# Mutating a minibinder against PilT

The target was the twitching motility protein PilT from Bacillota.

Target sequence: MVRLIMGTKGSGKTKQLIELINNAAKDEPGHVVCIEANRNMTYDIHYHIRLIDAQEYKLDNYDLYRGFISGLYAGNYDISHVFIDNLLKTVGQGINGETEAFLNWLDAFGERNGIKFTVTISADVSAATEGMQKFL

Starting binder: GKKEKIEEIKREIEELEEEAKVYWKAQEKLALKYGLVNYMLKENGGSSEKLKKLRDNIFEMQFKLQKKEREVEREIREYERLLKELEQ

Backbone model:
């Protein structure tokens, strides 16, 4: 399952995300991982959450990002929820067909492995393509 | 007394949490290497025996590291349970 949260700066998206992350840490049976585009959430996030700085690993294309997620799961089968903050900033691209393909890949990967994904994109909802609508 | 024991247990938990952070950071780095190897395999049409063996080695290291993480997590849970009993 993939949940997509879209909104421009100032829309309350970050506050909403932090609440969802902390609730997942309390409610989820497995490990919760958060991949962020920059290091801004350390003091607002429950200490049991596995916080990853995407900039440290230069996850700047979707092939590498998919490989990284596969590698995280290979190293920890107890992951139950992955939050991906500010996807487009991390990959350095605008919304395109590869964005849709990535979200579809996450959905399939999560279905096979029992992982929920919550993804944020810093753009107005009107920027979502037709293929992205099912994740909103 | 009991207050000193509670403080000692909290220190033990903090040390275990620092150890877990080390293991988790290592997992992040292995996950990146795993992703890079898979990317290279795609570029080579999936046929390099050296890259396949490297991926298997990465996976084996990840498996050993996950076992250490689980051991640390079990110890933390045991100390947290004891702490709960002492603070009743």

All structures and outcomes here were computed, so statements about binding are predictions that no experiment has checked.

## The target's Tyr57 patch and Arg50

Trial 1 mutated the binder's Leu32 to Tyr and Glu69 to Ala, and predicted binding was essentially unchanged. On the binder's first helix, Leu32 had lain against the target's Tyr57, Leu64 and Phe68; tyrosine traded Leu64 for Leu59. On the second helix, Ala69 gave up a salt bridge to the target's Arg50, while the binder's Trp24 also shifted partners. Either that bridge mattered little or a gain elsewhere offset it. The starting design remained the parent.

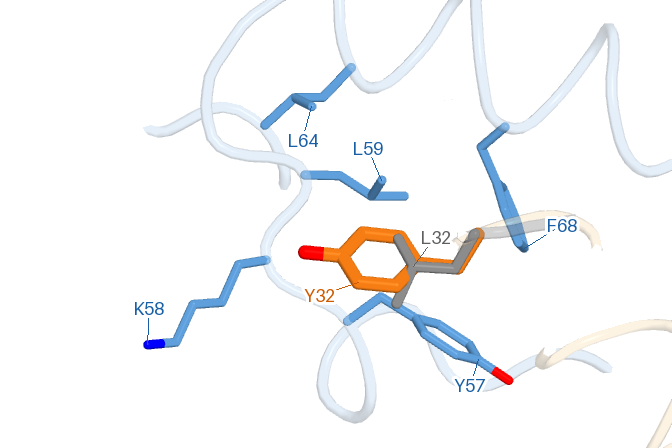
Leu32 to Tyr, with the old side chain gray, the new one orange, and target residues including Tyr57, Leu59, Leu64 and Phe68 blue. In every panel, a dashed line is a polar contact in that particular model; the discussion ignores those that don't recur across predictions.

In trial 2, Glu69 to Tyr and Glu73 to Tyr made the modelled interaction much weaker. Both glutamates had formed salt bridges with the target's Arg50, and Glu73 had also hydrogen-bonded to its His31. Tyr69 still touched and hydrogen-bonded to Arg50, but Tyr73 only grazed the target's His48. Neutral rings were probably a poor substitute for negative charge beside the arginine, and both were discarded.

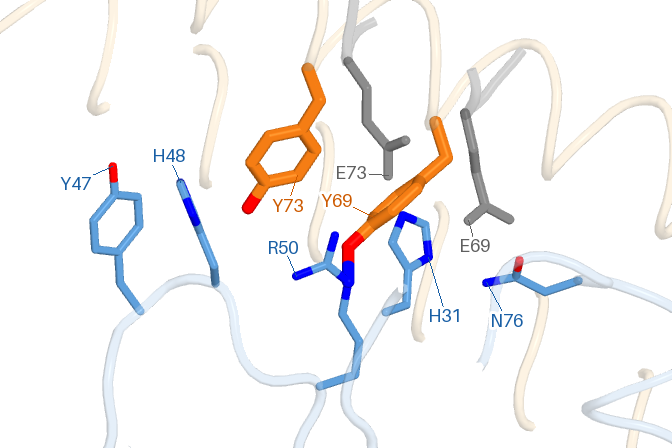
Glu69 to Tyr and Glu73 to Tyr, near the target's His31, His48 and Arg50.

Trial 3 paired Lys25 to Tyr with Leu32 to Ile and ranked far lower. The model could not place this binder reliably, so its contacts were unknown. Tyrosine could not reproduce the salt bridge from Lys25 to the target's Glu56, and isoleucine, which branches nearer the backbone than leucine, may have fitted the Tyr57 patch poorly. Neither mutation was kept.

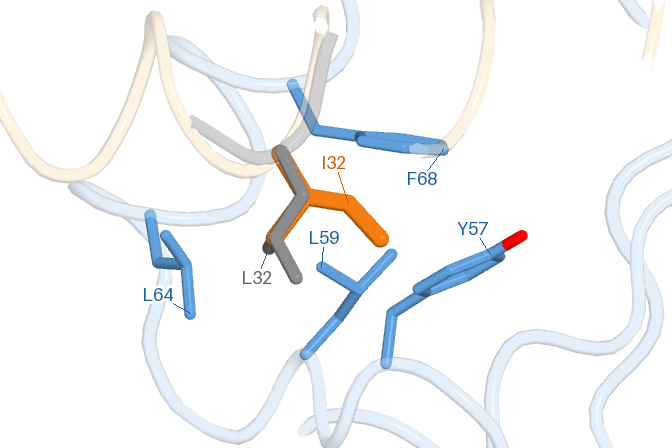
Leu32 to Ile, superimposed on the parent's pose beside the target's Tyr57, Leu59, Leu64 and Phe68.

## Along the target's helix and its flanks

Trial 4, Gly35 to Glu with Phe59 to Tyr, greatly underperformed the parent in silico. It too gave no trustworthy pose. The binder's Gly35 had sat just off the target's Leu64, Gly67 and Phe68, while its Phe59 rested on the target's Ala74 and Tyr77. A charged side chain forced against that nonpolar helix surface was a plausible cause, although the added hydroxyl was never tested separately. The parent stayed.

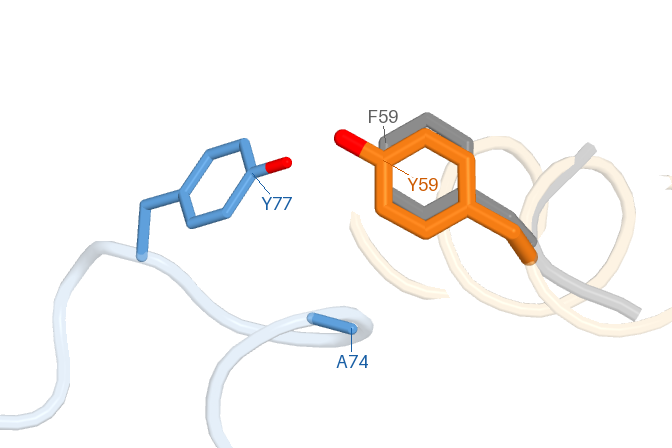
Phe59 to Tyr, overlaid on the parent's pose with the target's Ala74 and Tyr77.

Trial 5 changed Trp24 to Phe and Leu32 to Phe, and predicted binding improved. Trp24 had spanned the target's Val33, Arg50, Ile52 and Leu72, whereas the smaller ring contacted only Arg50. Phe32 met the target's Tyr57, Leu59 and Phe68, as tyrosine had. The binder's Gln66 gained a hydrogen bond to the backbone of the target's Tyr77, and its Leu36 lost contact with the target's Leu64. A ring at 32 may have suited its aromatic neighbours, but neither mutation could be credited alone. This variant became the parent.

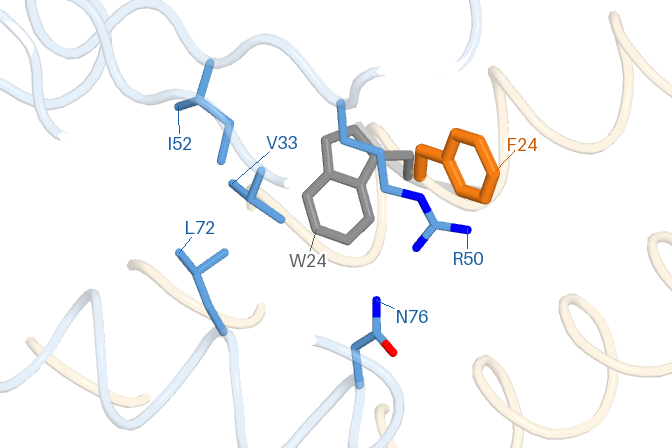
Trp24 to Phe, among the target's Val33, Arg50, Ile52 and Leu72.

## The target's Asn76 loop and Asp63

With Glu12 to Ile and Gln66 to Asn, trial 6 was less likely to bind, by the model. Binder position 12 made no lasting contact in either form. Gln66 had lain along the target's Gly75 and Asn76 and reached the Tyr77 backbone; asparagine, one carbon shorter, lost that hydrogen bond and only brushed the surface. Lost reach was a reasonable explanation, though Ile12 could have affected the binder itself. Both were dropped.

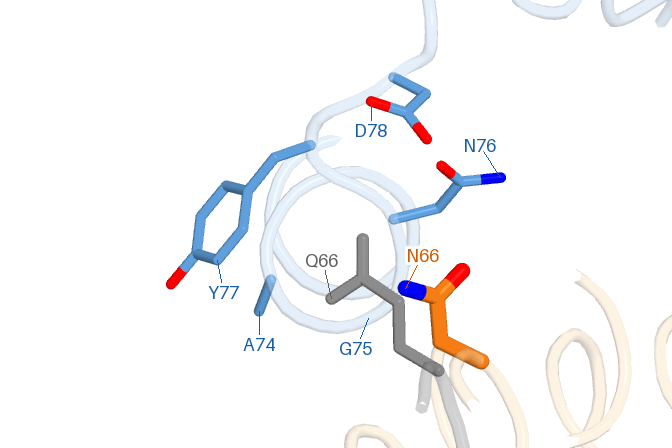
Gln66 to Asn, beside the target's Gly75, Asn76 and Tyr77.

Trial 7 combined Lys25 to His with Gln66 to Tyr, and the modelled interaction became far weaker. His25, usually uncharged, made a hydrogen bond to the target's Glu56 in place of the salt bridge. Tyr66 met the target's Asn76 and hydrogen-bonded to Asp78, leaving the Tyr77 backbone. Meanwhile the binder's Gln27 lost its hold on the target's Gly75, and its Gln62 left the target's Ala74. As in trial 3, removing the charge at 25 accompanied a steep fall, suggesting that the lysine mattered. The parent was retained.

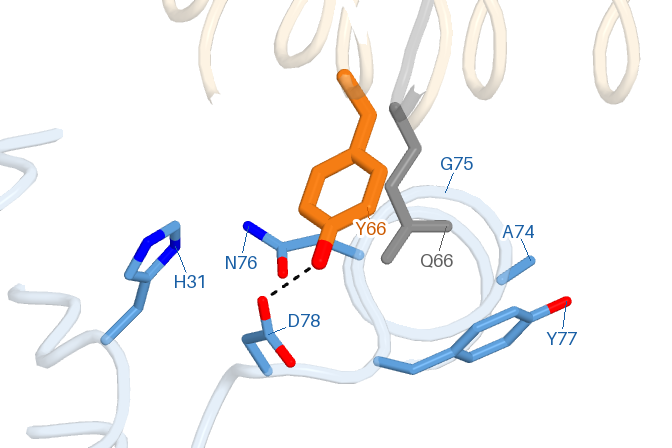
Gln66 to Tyr, with the target's Gly75, Asn76, Tyr77 and Asp78.

Trial 8 introduced Tyr39 to Ile and Lys42 to Arg, and it outperformed the parent in silico. Both positions lay on the binder's first helix. Ile39 touched the target's Asp63 and Leu64, just as tyrosine had. Arg42 preserved the salt bridge to Asp63 without the lysine's close approach to the target's positively charged Arg66. Less repulsion may have helped, as may arginine's ability to pair with both oxygens of a carboxylate, but the mutations were not separated. Both passed into the new parent.

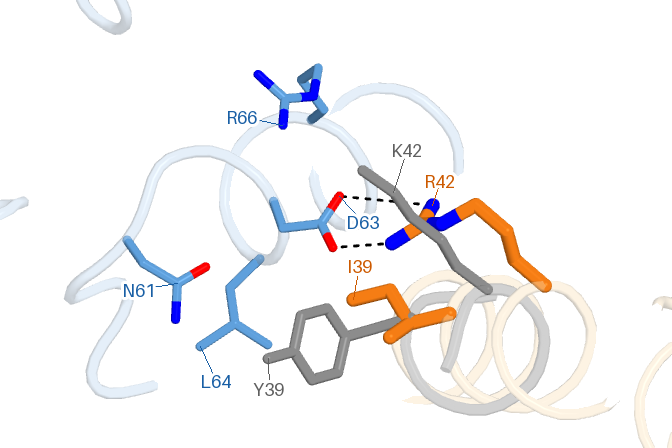
Tyr39 to Ile and Lys42 to Arg, near the target's Asp63, Leu64 and Arg66.

In trial 9, Glu17 to Gln and Gln66 to His left the ranking about level. Gln17 settled against the target's Tyr47, which glutamate had only skimmed. The binder's Gln66 touched the loop only lightly in this parent, whereas histidine hydrogen-bonded to the target's Asn76 and Asp78. However, the binder's Gln27 again let go of the target's Gly75, so gains and losses may have cancelled. The parent did not change.

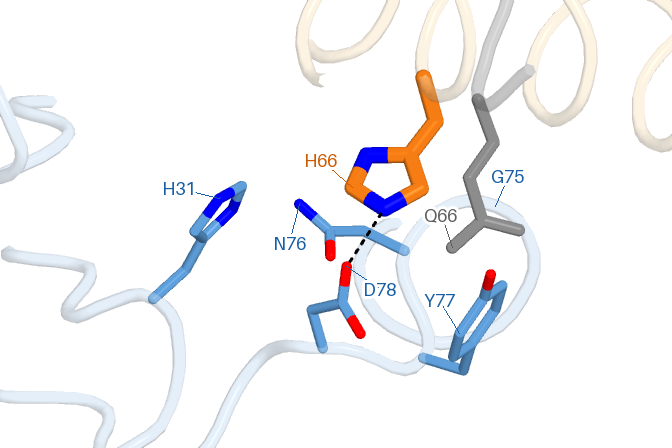
Gln66 to His, beside the target's Gly75, Asn76 and Asp78.

## The face around the target's Phe68 and Gly71

Trial 10 returned Phe32 to Leu and mutated Gln62 to Ala, sharply reducing predicted binding. Leu32 exchanged the target's Leu59 for Leu64, as in the starting design. Gln62, on the second helix, had hydrogen-bonded to the backbone of the target's Gly71 and covered Gly75. Alanine could not make that bond and scarcely reached Gly75. Losing both a ring and a polar anchor probably outweighed small gains, such as the binder's Leu36 returning to the target's Leu64. Neither mutation was adopted.

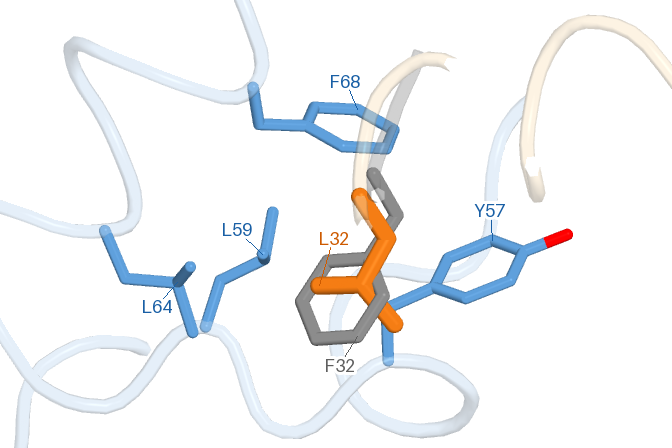
Phe32 to Leu, against the target's Tyr57, Leu59, Leu64 and Phe68.

Trial 11, Glu17 to Gln with Gly35 to Ala, ranked far below the parent. No dependable pose emerged. Because Gln17 had been tolerated in trial 9, suspicion fell on the methyl group added opposite the target's Gly67 and Phe68, although there were no contacts to confirm this. Both mutations were set aside.

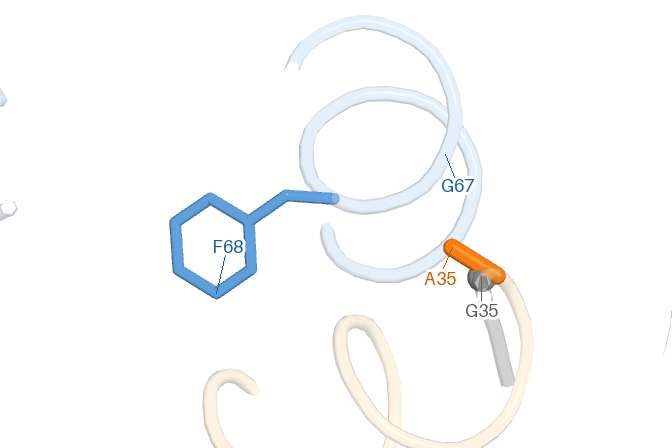
Gly35 to Ala, superimposed on the parent's pose next to the target's Gly67 and Phe68.

Tyr34 to Thr and Gln62 to Trp made the binder in trial 12 much less likely to bind, by the model. Tyr34 had covered the target's Gly71 and Ala74, but the shorter threonine made no stable contact. Trp62 spread over the target's Gly71, Leu72, Ala74 and Gly75 without glutamine's backbone hydrogen bond. The binder's Gln27 lost the target's Gly75, while its Gln66 gained a hydrogen bond there. Broader coverage at 62 apparently could not replace what was lost, and the parent stood.

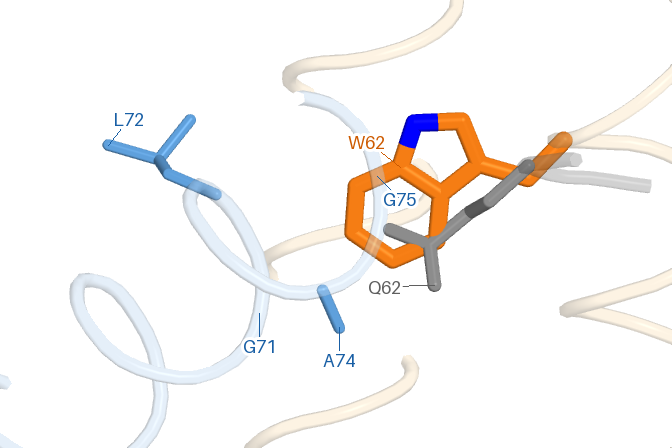
Gln62 to Trp, over the target's Gly71, Leu72, Ala74 and Gly75.

## The target's strands and the adjoining nonpolar surface

Trial 13 changed Glu69 to Gln and Glu73 to Thr, and it underperformed in silico. Both salt bridges to the target's Arg50 disappeared, along with the hydrogen bond to its His31. Gln69 merely grazed the target's Gly75, and Thr73 its His31. Together with trials 1 and 2, this suggested that Arg50 needed an acidic partner, and that Glu73 might suffice. The parent kept both glutamates.

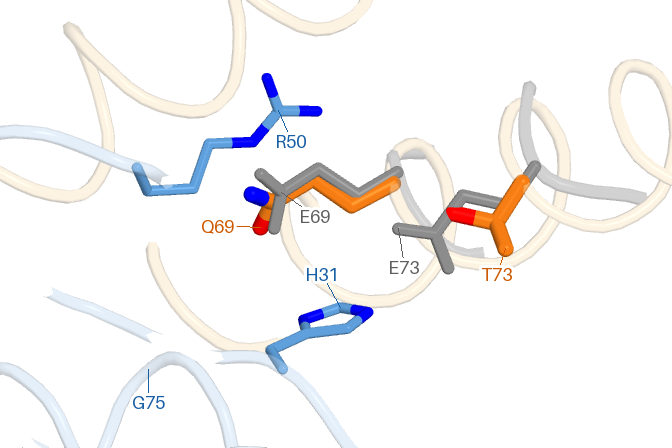
Glu69 to Gln and Glu73 to Thr, with the target's His31, Arg50 and Gly75.

In trial 14, Ala31 to Val and Glu69 to Lys greatly reduced predicted binding. The model found no convincing arrangement for the complex. The binder's Ala31 had nestled among the target's Phe68, Gly71 and Leu72, where a branched side chain may not have fitted. Lys69 also put a positive charge where the target's Arg50 had found a negative one. Either could have been responsible, and neither was kept.

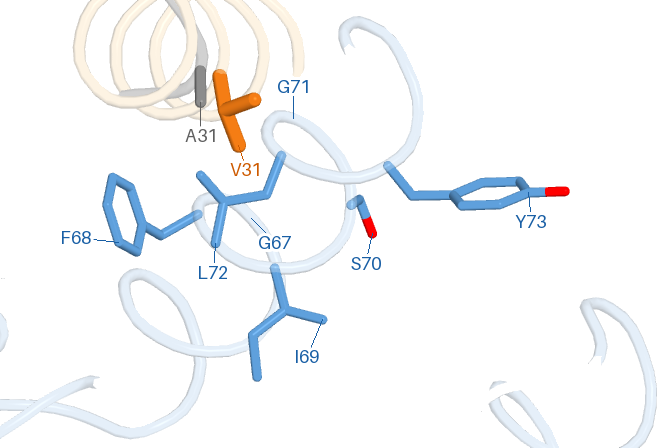
Ala31 to Val, overlaid on the parent's pose by the target's Phe68, Gly71 and Leu72.

Trial 15 brought together Gly35 to Ala and Gln62 to Ala, and the modelled interaction got weaker. This time Ala35 sat against the target's Gly67 and Phe68, so a methyl group could fit, leaving the collapse in trial 11 unexplained. Ala62 again lost the hydrogen bond to the target's Gly71. The binder's Gln27 released the target's Gly75, and its Phe32 slid from the target's Leu59 to Leu64. The decline was milder than in trial 10, which shared Ala62, hinting that losing Phe32 had contributed there. The parent was unchanged.

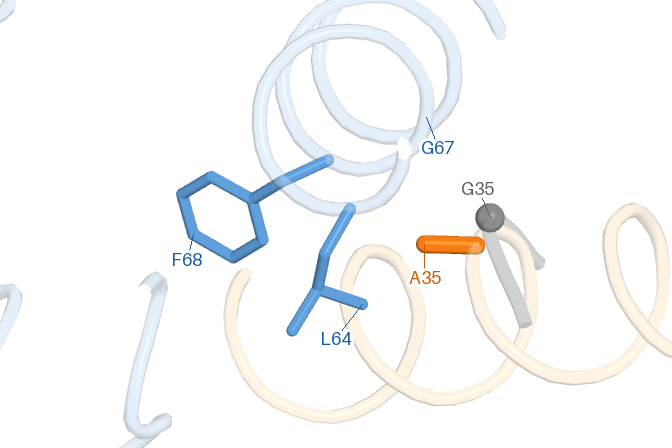
Gly35 to Ala, facing the target's Leu64, Gly67 and Phe68.

Trial 16, Glu28 to Gly with Phe32 to Arg, ranked much lower. Despite lying near the target's like-charged Glu56, the binder's Glu28 had rested on the target's Ile52 and Tyr57 and hydrogen-bonded to that tyrosine. Glycine left only faint contact and tends to destabilize helices. Arg32 touched the target's Tyr57 and Phe68 and hydrogen-bonded to the Tyr57 backbone, but lost Leu59. The pair probably stripped too much nonpolar contact from this patch, and it was discarded.

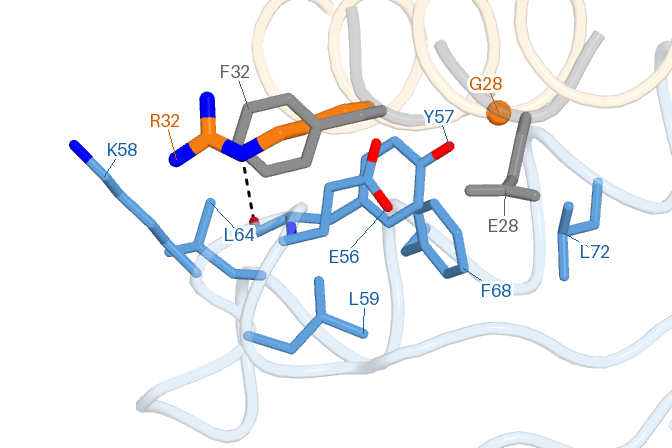
Glu28 to Gly and Phe32 to Arg, near the target's Glu56, Tyr57, Leu59 and Phe68.

## The interface as a whole

The best design came from trial 8 and carried Trp24 to Phe, Leu32 to Phe, Tyr39 to Ile and Lys42 to Arg. It outperformed the starting binder in silico, with a confidently predicted interface.

Final binder: GKKEKIEEIKREIEELEEEAKVYFKAQEKLAFKYGLVNIMLRENGGSSEKLKKLRDNIFEMQFKLQKKEREVEREIREYERLLKELEQ

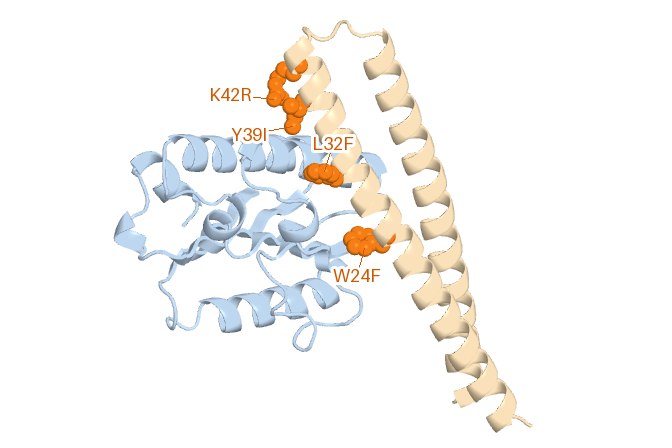
The final complex, with the target pale blue, the binder pale orange and the side chains that differ from the start as orange spheres.

Because mutations came in pairs, the preferences at individual positions remained inferences. On the binder's first helix, the predictions favored Phe32 against the target's Tyr57, Leu59 and Phe68, Phe24 against its Arg50 and Ile52, and Ile39 beside its Leu64. They favored keeping Glu28 on the target's Tyr57 and Tyr34 over its Gly71 and Ala74. Where the helices approached closely, the binder's Ala31 and Gly35 were best left small.

Around that core, the predictions favored complementary charges: the binder's Lys25 for the target's Glu56, Arg42 for Asp63, and Glu73, supported by Glu69, for Arg50. Glutamines at binder positions 27 and 62 supplied hydrogen bonds to the target's backbone at Gly75 and Gly71. The binder's Phe59 on the target's Ala74 and its Arg70 paired with the target's Asp78 also persisted, while position 66 tolerated glutamine or histidine.

By the model, the changes to avoid were enlarging residue 31 or 35, putting charge at 32, neutralizing Lys25, replacing Gln62, and leaving the target's Arg50 without an acidic partner.